Student: The target is a secretion system C-terminal sorting domain-containing protein from Flavobacteriaceae.

Target sequence: MKKITFLVLIMATWITSAQETFTVDWDQSVGGDGTFTIAVGDTVLWVWANGNPHSVTSTSGTETFDSTVLTGMGTEFEFIFNAPGVTNYQCNVHSNMVGAITVEQTMGVDEKFARNVQVYPNPMENELSIMSLYQLEGYEIFDMNGKKVGWGAGDGTYTSLNVSYLKAGVYFLKATSVEGLQTTKKIIKK

Starting minibinder: MSERAKRILRRIENADAPTDEELEELLFEFVGSLPDDTPAAKALRKYAFEKVYEIMKAREAAQ

Structure prediction before any mutation:
Amino acid sequence: MKKITFLVLIMATWITSAQETFTVDWDQSVGGDGTFTIAVGDTVLWVWANGNPHSVTSTSGTETFDSTVLTGMGTEFEFIFNAPGVTNYQCNVHSNMVGAITVEQTMGVDEKFARNVQVYPNPMENELSIMSLYQLEGYEIFDMNGKKVGWGAGDGTYTSLNVSYLKAGVYFLKATSVEGLQTTKKIIKK
Amino acid sequence: MSERAKRILRRIENADAPTDEELEELLFEFVGSLPDDTPAAKALRKYAFEKVYEIMKAREAAQ
């Protein structure tokens, strides 16, 4: 169950790396609802929640936008945020209508896997440990000419392998998770 | 093991990091603080990875 759930979450993460739209009901009762965090590439949609004139106007920060003053319940203004950082904004008509959008760079699953894989010791002598919070399917070791000089099955989150047969030099370890994610680490044999 | 490494391990064991990303950063700092090639360091790295994996699975189940 939990391994299957972990795989589903990784697949959902790939889907959710696509753009999302966040809706703000925009009137004098907005309070803190105009302030939240999104990912690079996401859209914010402001919808006038009453019939009063309003604007959505950036005041400082990493993005610049201005809907101008528009009137009518259900009026829409949207903006796609592509710059990491904070953008403050307001209604130019009503001083209590303010907000801030924080945009964060979201790391892709391949980048998360690459960061997650840890190898010790490096430099190595007789044994190498490959550690990952992702379950490992296997590994391959290549020399500087691209020749495969080692391989084996993963052992969950902690895989240990004998490297005493390798000559001193630089090698490349390719790790593969059970989900099919891959990363390559430079390792040094001493 | 250094006093710093002991404090980091205690934080891991107590799940004293509000996000999985912060817990991962504690893990990577801990395993990197150990001697490179001793039986004790190998055992501690294995333990720490297994422990963080368990904590993250427990957090998922609670959501």

How does this design sit?

Tutor: It rests on its second and third helices. Residues numbered above 100 are the target's, and the others are the binder's unless I say otherwise. Glu24, Leu27, Phe49, Val52, Tyr53 and Met56 surround Leu133, in a target loop. Phe49 also reaches Gln118, Met131 and Ser132, while Phe28 lies against Arg115, Asn116 and Gln118. Along the target's strands, Val31 and Arg45 meet Tyr120, and Lys42 and Lys46 meet Tyr158. Salt bridges join Glu25 to Arg115 and Lys42 to Glu127. Every structure, gain and loss here is computed, not measured.

Student: What happens in the first trial, with L23I, K46R, Y53H and E60R?

Tutor: It is predicted to weaken binding. In helix 3, the smaller His53 keeps tyrosine's hydrogen bond to Gln135 but loses Leu133. Arg46 still meets Tyr158, and positions 23 and 60 have no lasting partner. The binder shifts, reaching the target's Thr16 and Ser17 while Met56 leaves Leu133 and Asp37 leaves Pro121. Poorer cover of Leu133 may be the cost. The start remains the current lead.

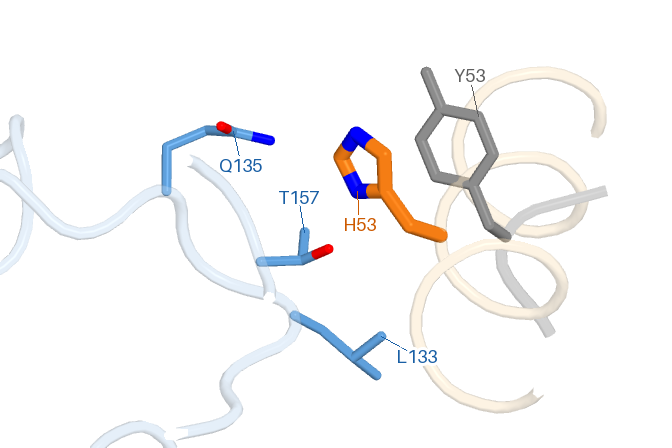
Y53H near target Leu133, Gln135 and Thr157, with the old binder overlaid on the new pose, the old side chain gray, the new one orange and target residues blue. These views use one predicted model apiece and draw its polar contacts as dashes; the description keeps to bonds found in a majority of the models.

Student: What about E21N with V52I?

Tutor: That comes out far behind in the prediction. Position 21 trades a glancing contact with Arg115 for one with Lys112, and Ile52 touches Leu133 as valine does. These similar contacts don't explain so large a drop.

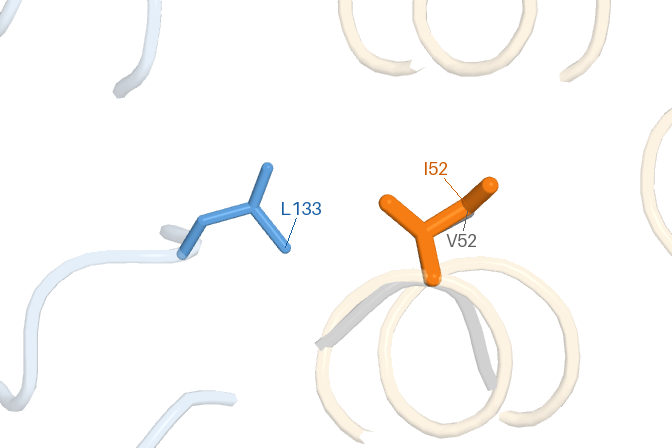
V52I beside target Leu133.

Student: And G32H, F49S and K57E?

Tutor: The variant is far inferior by the score and cannot be placed reliably on the target. In the current lead, Gly32 grazes Tyr120 and Lys57 has no regular partner. Serine cannot span the surface that Phe49 covers between Gln118 and Leu133, a plausible cause, though added bulk at 32 could also matter.

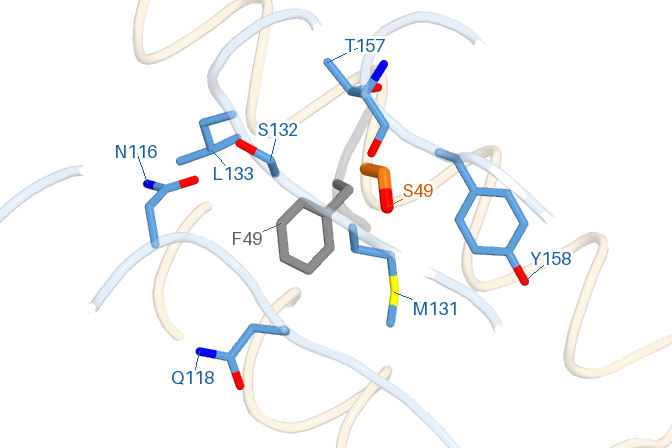
F49S overlaid on the earlier pose, near target Gln118, Met131, Ser132 and Leu133.

Student: How do E25Y, R45V and K46I fare?

Tutor: They are predicted to weaken binding greatly, leaving no dependable pose. Tyrosine lacks Glu25's charge for pairing with Arg115. The short, branched replacements in helix 3 may also lack the reach of Arg45 toward Tyr120 and Met131, and of Lys46 toward Tyr158.

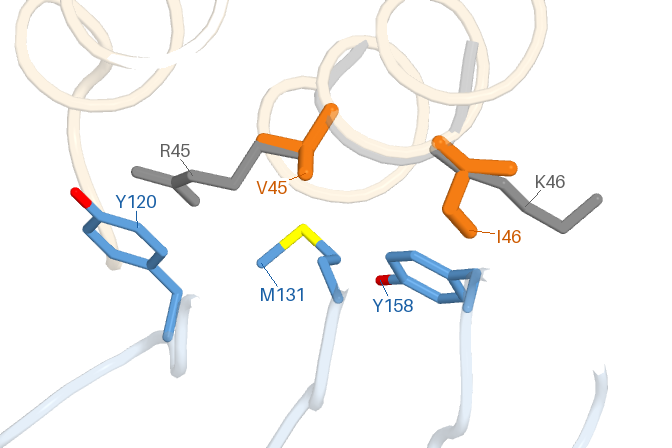
R45V and K46I on the earlier pose, with target Tyr120, Met131 and Tyr158.

Student: What do F49E and K57Q do?

Tutor: They fall far behind in the prediction, and the placement is uncertain. Glutamate would put a charge where Phe49 meets the nonpolar Met131 and Leu133. Both Phe49 variants suggest that the ring matters, although both also change Lys57, outside the interface.

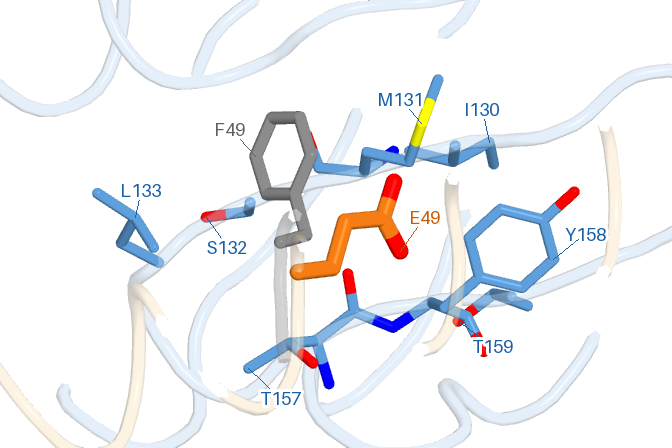
F49E on the earlier pose, near target Met131, Leu133 and Tyr158.

Student: How about E24A, G32P and K46R?

Tutor: By the score, this is far inferior, with no trustworthy pose. Alanine shortens the side chain that Glu24 rests on Leu133, while arginine retains the charge beside Tyr158. Proline lacks a backbone amide hydrogen and may distort helix 2 near Tyr120, but its effect isn't isolated.

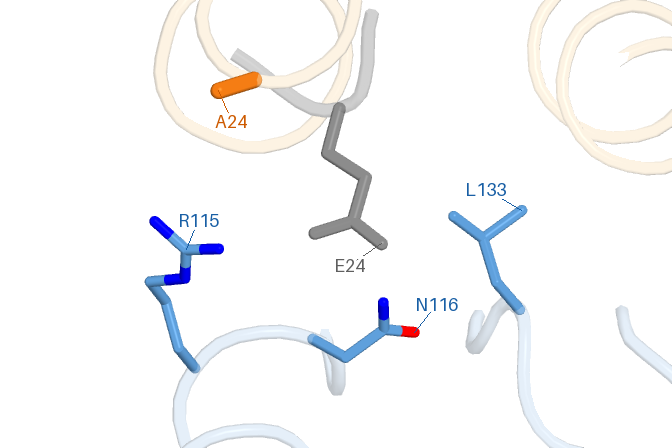
E24A on the earlier pose, with target Arg115, Asn116 and Leu133.

Student: What follows from P18K, E21D, D37N and M56R?

Tutor: Predicted binding is much weaker. Asn37 removes a negative loop charge near Glu125 but now only brushes Pro121. Lys18 has no steady partner, position 21 still skims Arg115, and Arg56 keeps methionine's contact with Leu133. Elsewhere, Glu25 loses its salt bridge to Arg115. That loss, or the new charge beside Leu133, could be responsible.

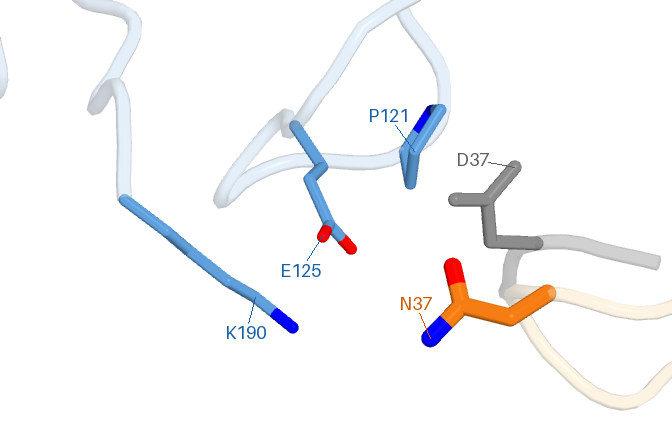
D37N with target Pro121, Glu125 and Lys190.

Student: And F28Q, G32E, K46L and E50N?

Tutor: The prediction puts them far behind, without a reliable arrangement. Glutamine removes the broad ring that Phe28 lays against Arg115, Asn116 and Gln118, which may cost packing. The other replacements alter residues beside Tyr120, Tyr158 and Thr157, respectively, so the cause stays open.

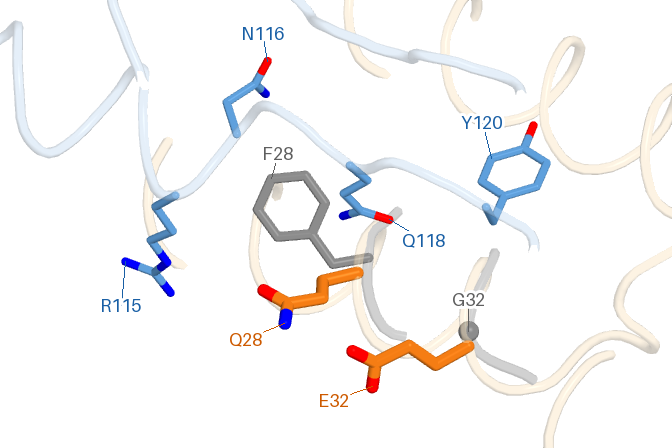
F28Q and G32E with target Arg115, Asn116, Gln118 and Tyr120.

Student: What about D36K and K57R?

Tutor: This pair is far inferior by the score, and its pose is unresolved. In the current lead, the loop residue Asp36 only grazes Pro121 and Lys57 makes no lasting contact, so the contacts offer little explanation.

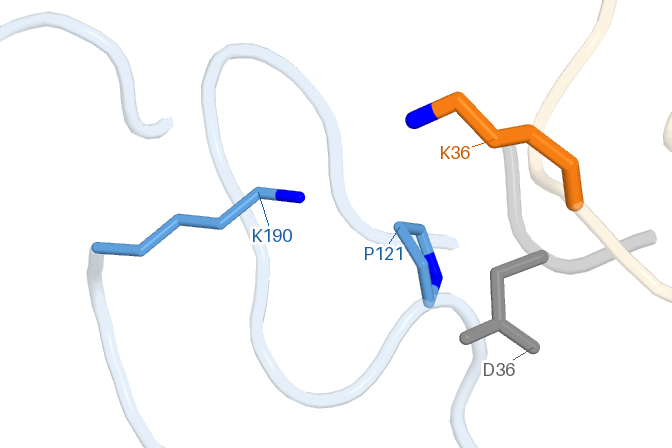
D36K on the earlier pose, near target Pro121 and Lys190.

Student: How do F28Y, A40E, K46R and Y53F compare?

Tutor: They are predicted to strengthen binding, and all four enter the current lead. Tyr28 keeps a ring against Arg115 and Asn116, losing Gln118 but adding a hydrogen bond to Asn116. An aromatic side chain with a hydroxyl may suit this polar target helix. Phe53 retains Thr157 while giving up Leu133 and the hydrogen bond to Gln135. Arg46 stays on Tyr158, and position 40 remains unengaged. No single replacement can take the credit.

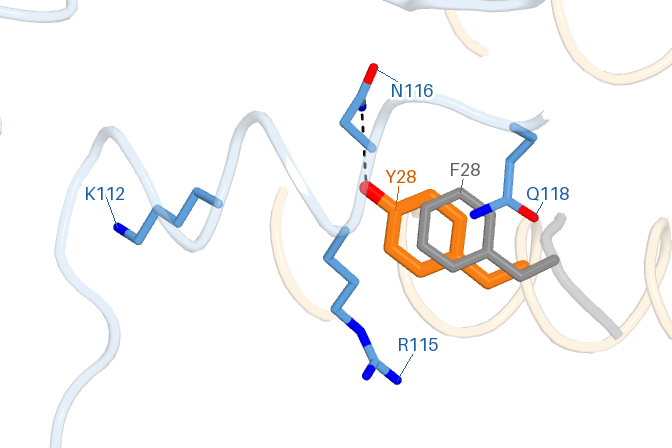
F28Y with target Lys112, Arg115, Asn116 and Gln118.

Student: From there, what do E21K, E25K, L27R and K42R do?

Tutor: They come out far behind in the prediction, with no convincing placement. In the current lead, Glu21 pairs with Lys112 and Glu25 with Arg115, so lysines there probably turn attraction into repulsion. Arg27 also puts a charge where leucine meets Leu133, and Arg42 reshapes the partner of Glu127.

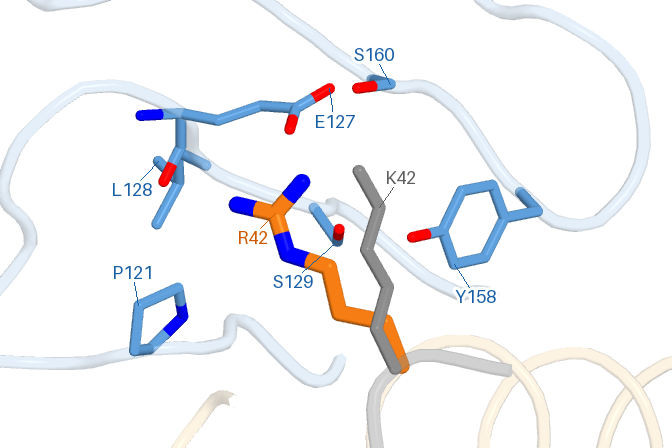
K42R on the earlier pose, near target Glu127, Ser129 and Tyr158.

Student: And P18K, E24Q and E60R?

Tutor: This design is superior by the score and becomes the current lead. Gln24, in helix 2, lies on Leu133 as glutamate does, and a neutral side chain may be easier to bury there. Positions 18 and 60 make no steady contact before or after. Their replacements also occur in earlier losing trials, so a group's result need not apply to each member.

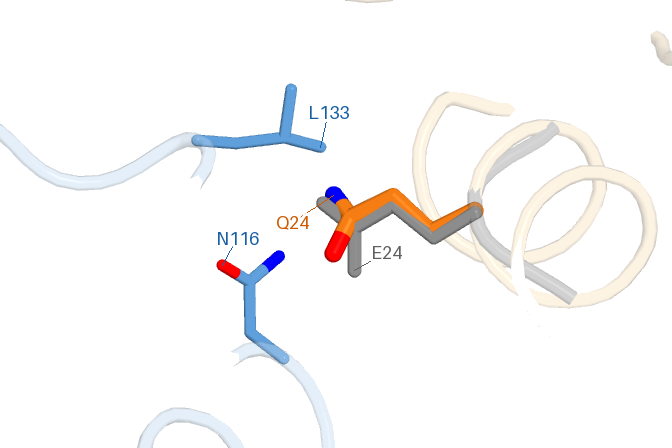
E24Q beside target Asn116 and Leu133.

Student: What happens with E25D, L27N, V31L and R46K?

Tutor: Binding is predicted to weaken sharply, and no clear pose emerges. Aspartate keeps Glu25's charge but may fall short of Arg115, while asparagine makes Leu27's place beside Leu133 polar. Leu31 adds bulk near Tyr120, and Lys46 restores the original neighbor of Tyr158. Their effects can't be separated.

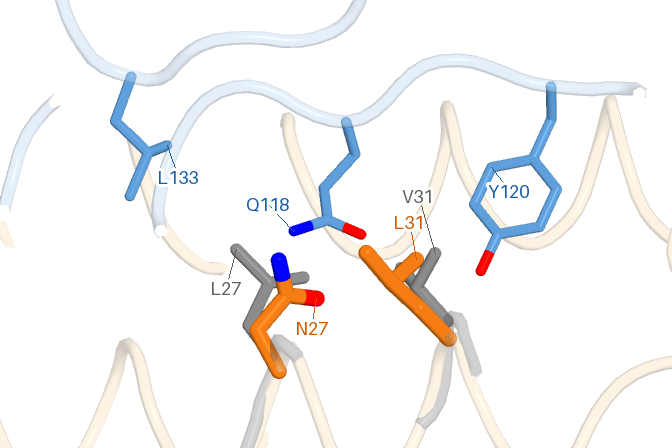
V31L and L27N on the earlier pose, with target Gln118, Tyr120 and Leu133.

Student: How about L27G with D37N?

Tutor: It is far inferior by the score, with its position on the target uncertain. Glycine removes Leu27's side chain from Leu133 and may loosen helix 2. All three Leu27 variants lose, suggesting a need for nonpolar bulk. However, D37N, beside Pro121, also appears only in losing trials.

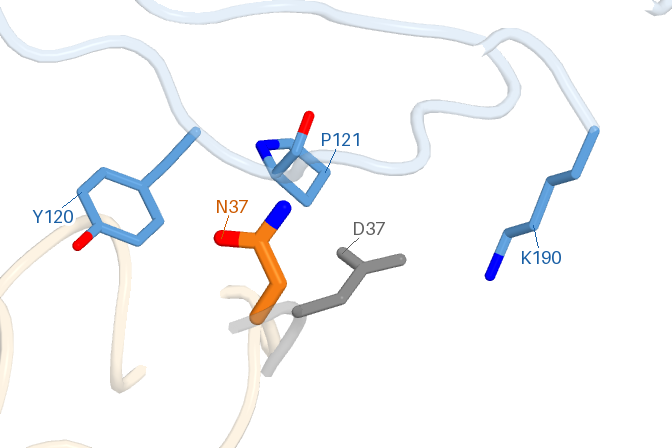
D37N on the earlier pose, near target Tyr120, Pro121 and Lys190.

Student: What do T19D and A48S give?

Tutor: They come out ahead in the prediction, and both are carried forward. Neither position 19, in a loop, nor 48, in helix 3, steadily touches the target before or after. Asp37 no longer sits close to Glu125, which may ease repulsion, but direct contacts at the edited sites don't explain the gain.

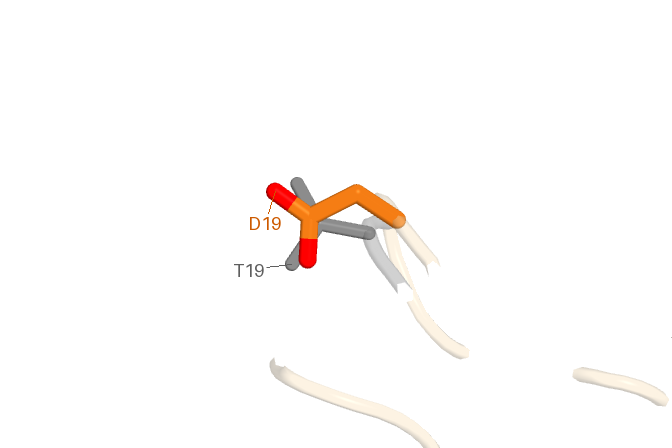
T19D, with no target residue near enough to be drawn.

Student: And Y28H, D36W and K42R?

Tutor: These are predicted to weaken binding greatly, with no secure pose. The smaller histidine may miss Tyr28's hydrogen bond to Asn116, and tryptophan may crowd Tyr120, where Asp36 now rests. Arginine keeps Lys42's charge but might fit differently between Glu127 and Tyr158. The current lead stands.

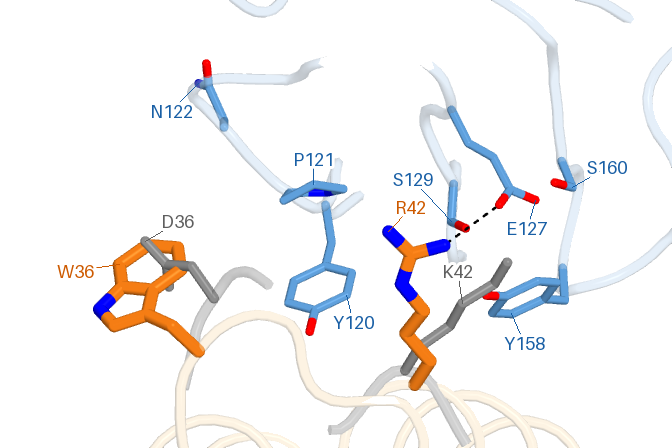
K42R and D36W with target Tyr120, Pro121, Glu127 and Tyr158.

Student: Which design is best overall?

Tutor: The one carrying P18K, T19D, E24Q, F28Y, A40E, K46R, A48S, Y53F and E60R. It comes out far ahead of the start, with a confidently predicted interface.

Its sequence is: MSERAKRILRRIENADAKDDEELQELLYEFVGSLPDDTPEAKALRRYSFEKVFEIMKARRAAQ

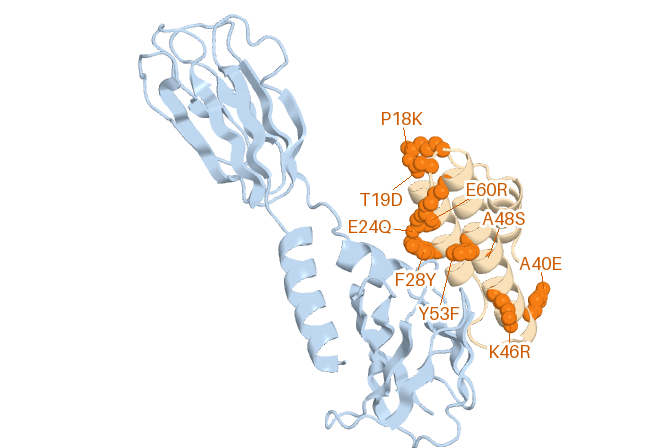
The whole final complex, with the target pale blue, the binder pale orange and side chains that differ from the start as orange spheres.

Student: What does this target want from a binder?

Tutor: Since the replacements come in groups, each preference is an inference. The predictions favor nonpolar cover for the target's Leu133, supplied by the binder's Leu27, Val52 and aromatic Phe49, with neutral Gln24 alongside and Phe53 on Thr157. At the target's helix, they favor acidic Glu25 opposite Arg115 and a large ring at 28, where tyrosine can hydrogen-bond to Asn116. Along the strands, they favor long, basic side chains: Lys42 paired with Glu127, Arg45 across Tyr120 and Met131, and Arg46 on Tyr158. The loop's Asp36 and Asp37 are retained beside Tyr120 and Pro121.

The predictions disfavor designs that make Leu27 or Phe49 small or polar, lose Glu25's salt bridge, shorten the basic residues at 45 and 46, or replace Gly32 with proline or a larger side chain.